# Mutations in a minibinder against bacterial arsenate reductase

The target is a bacterial arsenate reductase, and the binder is a helical miniprotein of 68 residues.

Target sequence: MKTIYGIKNCDSVKKARKLLEEHQVEYQFHDFRVDGITKILVANWLKSVPHTLLLNKRSTTWKQLDGSIQSIVDAGASNQDIIDLFIAHPTLIKRPVLVNENNEITVGFREQDYLAHCK

Starting binder sequence: SVFYLARQAANFNPEEKRELRELMRREFLREMREGDWTDDEKAFLRREYEAKKGSAEALAAFMLKYFG

The site includes a target loop carrying Ile7, Asn9 and Cys10, the helix that follows with Asp11, Ser12 and Lys14, and a stretch from Arg58 to Gln64. Target Arg33, Thr91 and Arg95 complete it.

All structures and binding effects described here are computational predictions, not measurements. Each candidate is compared with the parent sequence, meaning the best design up to that point. Target residues are labelled as such, and all others belong to the binder.

## Leu5→Arg, Glu27→Tyr, Trp37→Tyr and Tyr66→Phe

Leu5 (helix 1) and Glu27 (helix 2) have no lasting contact with the target. Loop residue Trp37 hydrogen-bonds through its backbone to target Asp11, and Tyr66 (helix 4) rests against target Thr60 and Lys63.

Predicted affinity increases greatly with these mutations, and the candidate becomes the parent sequence. Tyr37 keeps the backbone bonds, Phe66 also reaches target Gln64, and Arg5 and Tyr27 stay off the interface. These modest differences do not explain so large a gain, and no single mutation can be credited.

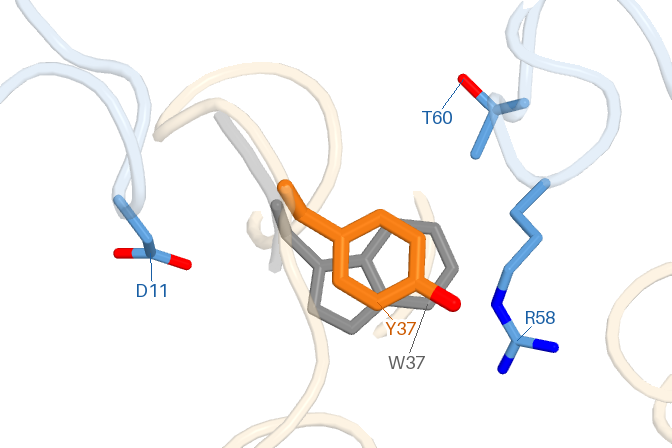
Trp37→Tyr, with the old side chain gray, the new one orange, and target Asp11, Arg58 and Thr60 blue. In every panel, a dashed line is a polar contact in that particular model; the text counts only contacts that most of the models share.

## Thr38→Leu

Thr38, in the loop before helix 3, touches target Ile7 and Cys10.

The change to leucine seems to help predicted binding and is carried forward. Leu38 keeps those contacts and extends to target Thr91 and Arg95. Its longer, nonpolar side chain probably fills space that threonine leaves open.

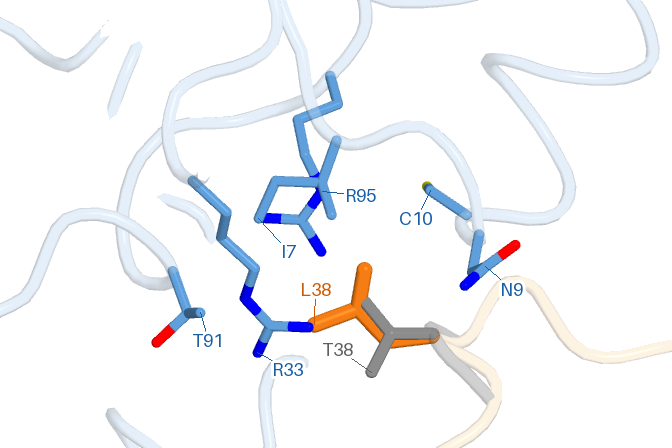
Thr38→Leu among target Ile7, Cys10, Thr91 and Arg95.

## Phe66→Tyr

Phe66 lies against target Thr60, Lys63 and Gln64, and tyrosine restores the hydroxyl on its ring.

The computed call on binding is neutral, so the parent sequence stays. Tyr66 adds a hydrogen bond to target Gln64, while Phe44 loses contact with target Thr60 and Gln64. Either aromatic ring appears to serve at position 66.

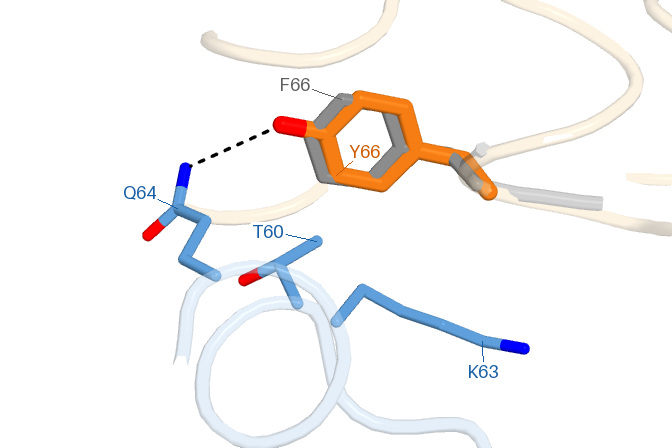
Phe66→Tyr beside target Thr60, Lys63 and Gln64.

## Glu31→Lys, Tyr37→Met, Lys42→Pro and Leu45→Met

Glu31 (helix 2) forms a salt bridge with target Arg58, and the Tyr37 backbone bonds to target Asp11. In helix 3, Lys42 pairs with that same aspartate and Leu45 touches target Thr60.

For binding, this set is predicted to be very harmful, and it is dropped. The binder can no longer be placed reliably on the target. Lysine facing an arginine and a proline that removes a salt bridge and strains a helix are plausible causes, but neither is tested alone.

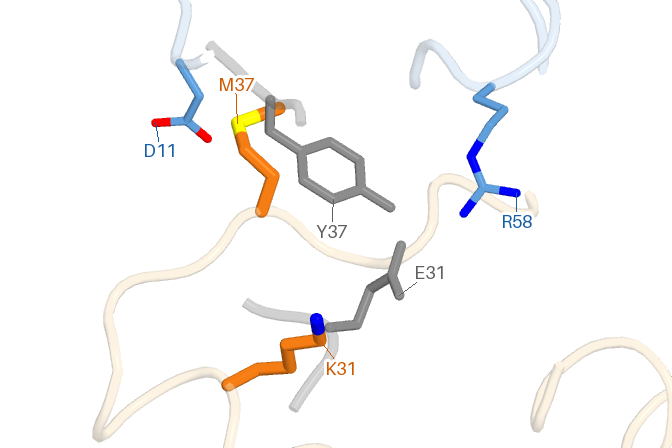
Tyr37→Met and Glu31→Lys, overlaid on the parent pose near target Asp11 and Arg58.

## Leu45→Ile

Leu45 meets target Thr60 from helix 3. Isoleucine has the same size but branches closer to the backbone.

Modelled affinity decreases sharply relative to the parent sequence, which keeps leucine. No dependable binding arrangement emerges. Shape seems to matter here, perhaps because the earlier branch fits poorly against the target or within the helix.

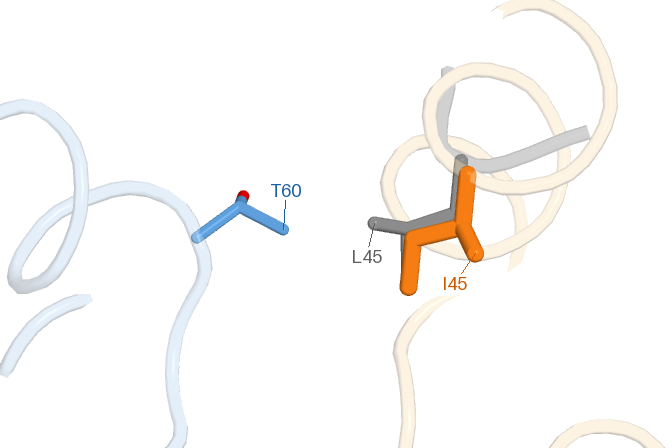
Leu45→Ile next to target Thr60.

## Tyr37→Trp, Asp40→Glu and Ser55→Asp

Tyr37 bonds through its backbone to target Asp11, and Asp40 (helix 3) forms a salt bridge with target Arg33. Ser55 sits in a loop with no stable target contact.

Together the changes seem to help in the prediction, giving a new parent sequence. Trp37 and Glu40 keep the same partners, and Asp55 gains none. The longer glutamate may meet the arginine more comfortably, but the contacts do not reveal which mutation matters.

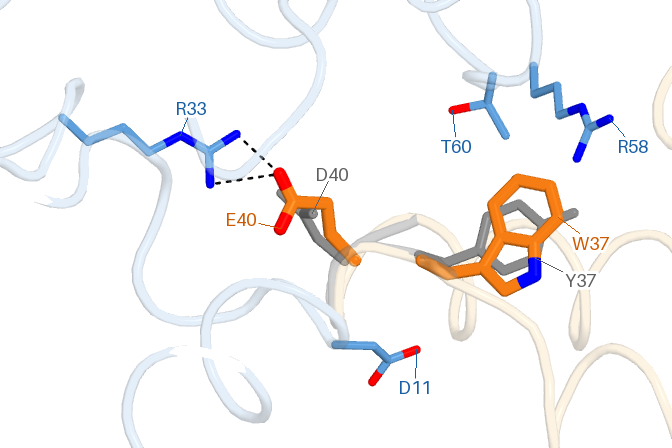
Tyr37→Trp and Asp40→Glu with target Asp11, Arg33, Arg58 and Thr60.

## Leu38→Tyr, Glu41→Asp, Leu45→Phe and Phe66→Tyr

Leu38 nestles among target Ile7, Cys10, Thr91 and Arg95. Glu41 (helix 3) hydrogen-bonds to the backbone and side chain of target Thr60, which Leu45 and Phe66 also touch.

The predicted effect on binding is strongly unfavorable, and the candidate is set aside. Its placement on the target is uncertain. Aromatic rings may crowd positions 38 and 45, and aspartate may be too short for the bonds that Glu41 makes. Tyr66 is a less likely cause, being neutral alone in an earlier parent sequence.

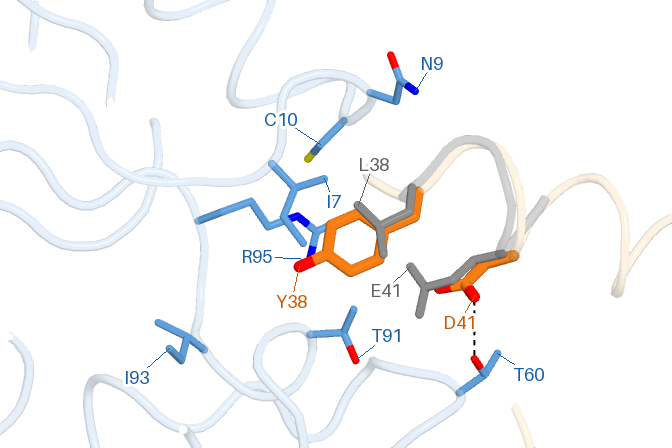
Leu38→Tyr and Glu41→Asp with target Ile7, Cys10, Thr60, Thr91 and Arg95.

## Pro14→Glu, Trp37→Tyr, Leu38→Thr and Glu40→Asp

Pro14 (helix 2) has no regular partner on the target. Trp37 bonds to target Asp11, Leu38 spans from target Ile7 and Cys10 to Thr91 and Arg95, and Glu40 pairs with target Arg33.

For computed binding, the combination is very harmful and is not kept. Thr38 no longer reaches target Thr91 or Arg95, Tyr37 retains only part of the bonding to target Asp11, and Phe44 leaves target Thr60. Asp40 keeps its salt bridge, Glu41 gains one with target Arg95, and Glu14 stays off the interface. The loss is consistent with undoing mutations from earlier improvements.

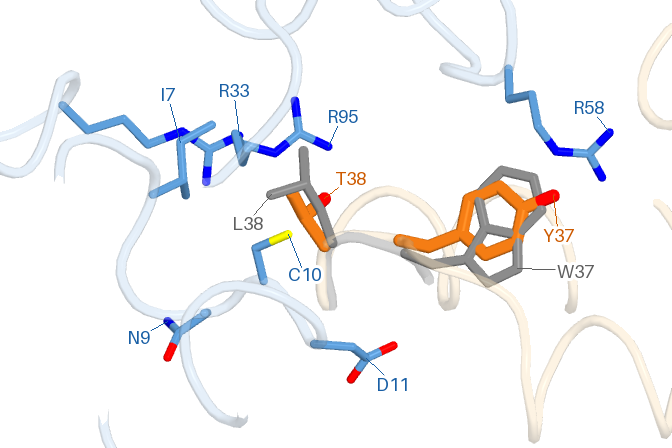
Leu38→Thr and Trp37→Tyr with target Ile7, Cys10, Asp11 and Arg95.

## Asp36→Ala, Glu40→Tyr and Phe44→Trp

Loop residue Asp36 hydrogen-bonds to the backbone and side chain of target Ser12, though it sits near the like charge of target Asp11. Glu40 pairs with target Arg33, and Phe44 (helix 3) leans on target Thr60 and Gln64.

Expected affinity falls steeply, so the parent sequence stands. The model finds no convincing complex. Lost hydrogen bonds and a lost salt bridge probably outweigh any relief from repulsion, and the bulk of tryptophan may contribute.

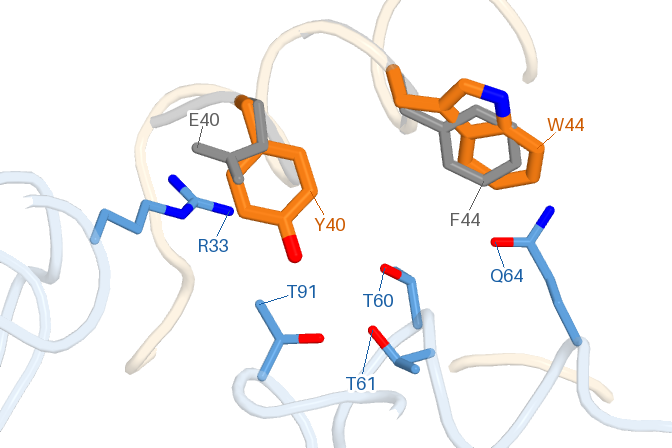
Phe44→Trp and Glu40→Tyr, overlaid on the parent pose near target Arg33, Thr60 and Gln64.

## Phe66→Val

The Phe66 ring covers target Thr60, Lys63 and Gln64. Valine is also nonpolar, but much smaller.

This change seems to hurt predicted binding badly and is discarded. Val66 only grazes target Lys63, and both Phe44 and Leu45 lose their target contacts, although the Lys65 backbone gains a hydrogen bond to target Lys63. A large ring at 66 probably holds this whole patch together.

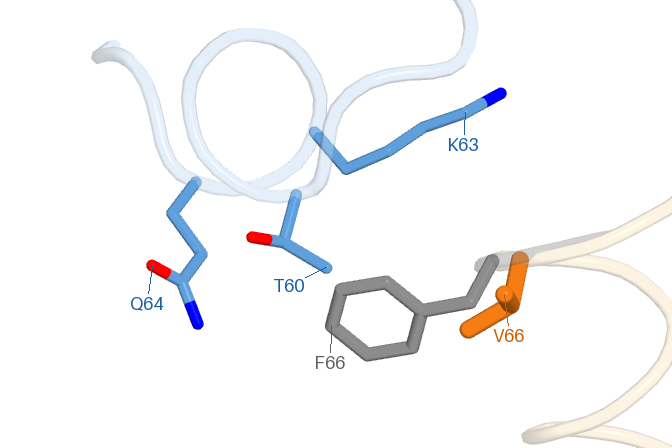
Phe66→Val beside target Thr60, Lys63 and Gln64.

## Glu40→Gln

Glu40 forms the salt bridge with target Arg33. Glutamine has nearly the same shape without the charge.

The computed call is strongly unfavorable, and glutamate stays. The candidate has no well-defined position on the target. Since both aspartate and glutamate support the bridge, negative charge appears to be the main requirement here.

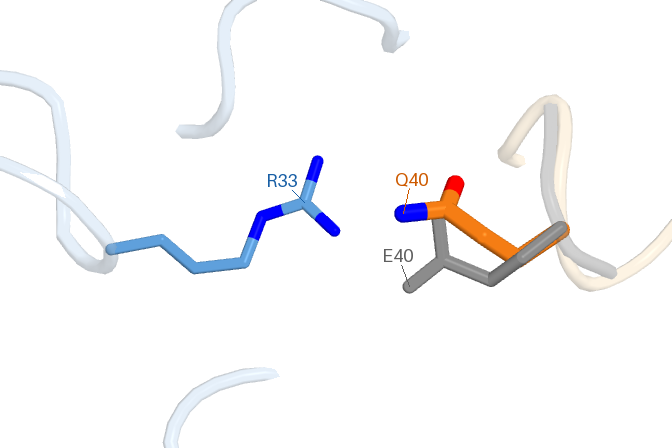
Glu40→Gln next to target Arg33.

## Phe44→Leu

Phe44 lies against target Thr60 and Gln64, and leucine replaces its ring with a smaller aliphatic group.

For predicted binding, the mutation is inconsequential, and the parent sequence keeps phenylalanine. Leu44 makes only glancing contact with target Gln64, which suggests that the ring's packing contributes little.

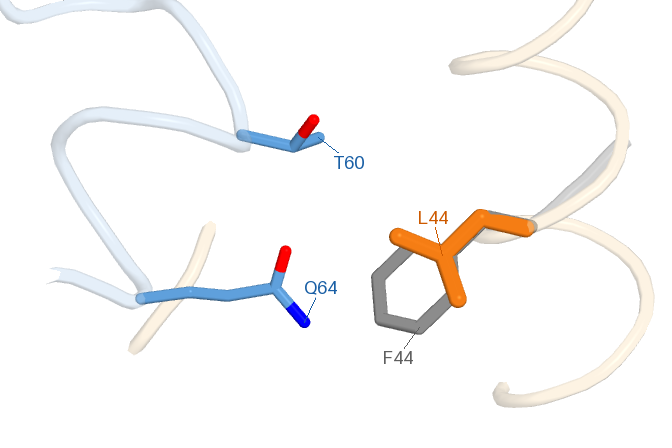
Phe44→Leu beside target Thr60 and Gln64.

## Asn13→Asp, Leu38→Thr and Glu40→Asp

Asn13 is a loop residue without a lasting target contact. Leu38 sits among target Ile7, Cys10, Thr91 and Arg95, while Glu40 pairs with target Arg33.

Predicted affinity decreases greatly, and none of the mutations is retained. The complex is too uncertain to read new contacts from. Shortening both interface side chains is a likely cause, though Asp13 cannot be excluded.

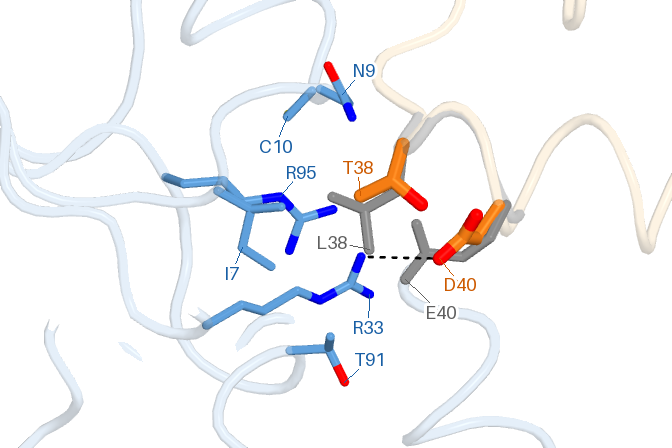
Leu38→Thr and Glu40→Asp with target Ile7, Cys10, Arg33, Thr91 and Arg95.

## Arg5→Leu, Leu38→Thr, Glu40→Asp and Gly68→Asp

Arg5 is off the interface, and the terminal Gly68 just brushes target Lys63. Leu38 again starts in its niche by target Cys10, and Glu40 on target Arg33.

These changes seem to hurt modelled binding severely, leaving the parent sequence in place. No reliable bound arrangement results. Returning to Thr38 and Asp40 fares poorly with each set of accompanying mutations, which points to that shared pair without separating its members.

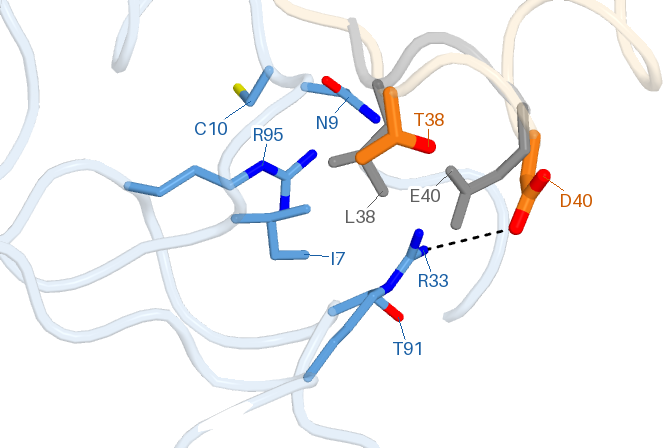
Leu38→Thr and Glu40→Asp near target Ile7, Asn9, Cys10, Arg33 and Arg95.

## Leu38→Ile

Leu38 contacts target Ile7, Cys10, Thr91 and Arg95, and isoleucine alters only its branching.

The prediction for binding is unfavorable, so leucine remains. Ile38 touches only target Cys10. Asp39 is no longer close to the like charge of target Asp11, but this evidently does not compensate. Like threonine, isoleucine branches next to the backbone and appears to lack the reach of leucine.

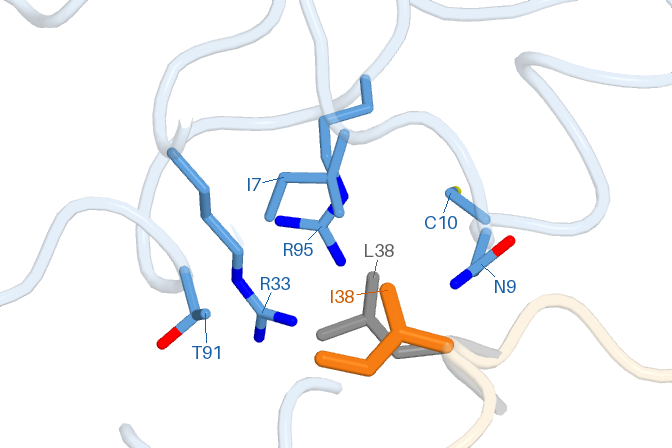
Leu38→Ile among target Ile7, Cys10, Thr91 and Arg95.

## Asp36→His, Trp37→His and Phe66→Ser

Asp36 hydrogen-bonds to target Ser12, the Trp37 backbone bonds to target Asp11, and Phe66 rests on target Thr60, Lys63 and Gln64.

For binding, these mutations are predicted to be very harmful and are not adopted. The binder has no trustworthy position in the model. Losing the ring at 66 could be enough, judging by valine, and the histidines may also disturb the loop.

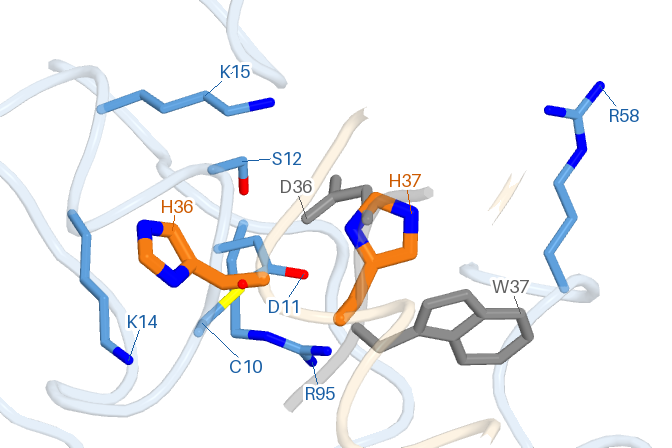
Trp37→His and Asp36→His, overlaid on the parent pose near target Asp11, Ser12 and Arg58.

## Leu5→Arg, Glu27→Tyr, Thr38→Leu, Asp40→Glu, Ser55→Asp and Tyr66→Phe

The best design overall carries these mutations, with position 37 back at its original tryptophan. It is predicted to bind far better than the starting binder, and its interface is modelled with confidence.

Final binder sequence: SVFYRARQAANFNPEEKRELRELMRRYFLREMREGDWLDEEKAFLRREYEAKKGDAEALAAFMLKFFG

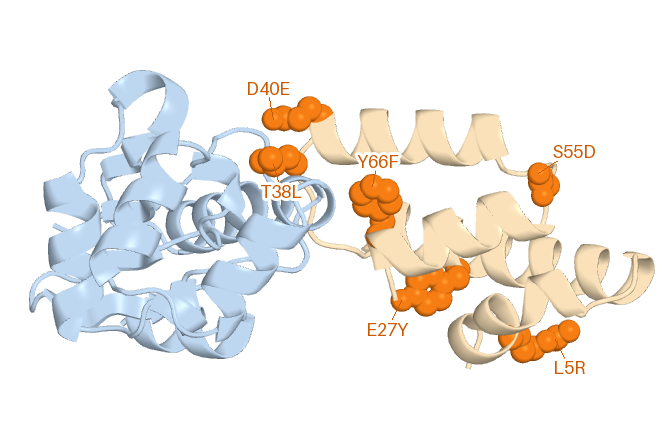
The final complex, with the target pale blue, the binder pale orange, and side chains that differ from the start as orange spheres.

## What this target wants from a binder

The predictions favor an interface carried by binder residues 36 to 45 and supported by position 66. Single mutations give the clearest preferences: leucine at 38 to reach target Thr91 and Arg95, a negative charge at 40 for target Arg33, leucine at 45 against target Thr60, and phenylalanine or tyrosine at 66. Position 44 accepts either phenylalanine or leucine.

The favored designs also keep Asp36 on target Ser12, Asp39 on target Asn9 and Lys14, Glu41 on target Thr60, and both Lys42 and the backbone of an aromatic residue 37 on target Asp11. None of these is mutated alone, so their individual importance is less certain.

The predictions argue against neutralizing position 40, placing a small residue at 66, or using side chains that branch next to the backbone at 38 or 45, even one as similar to leucine as isoleucine.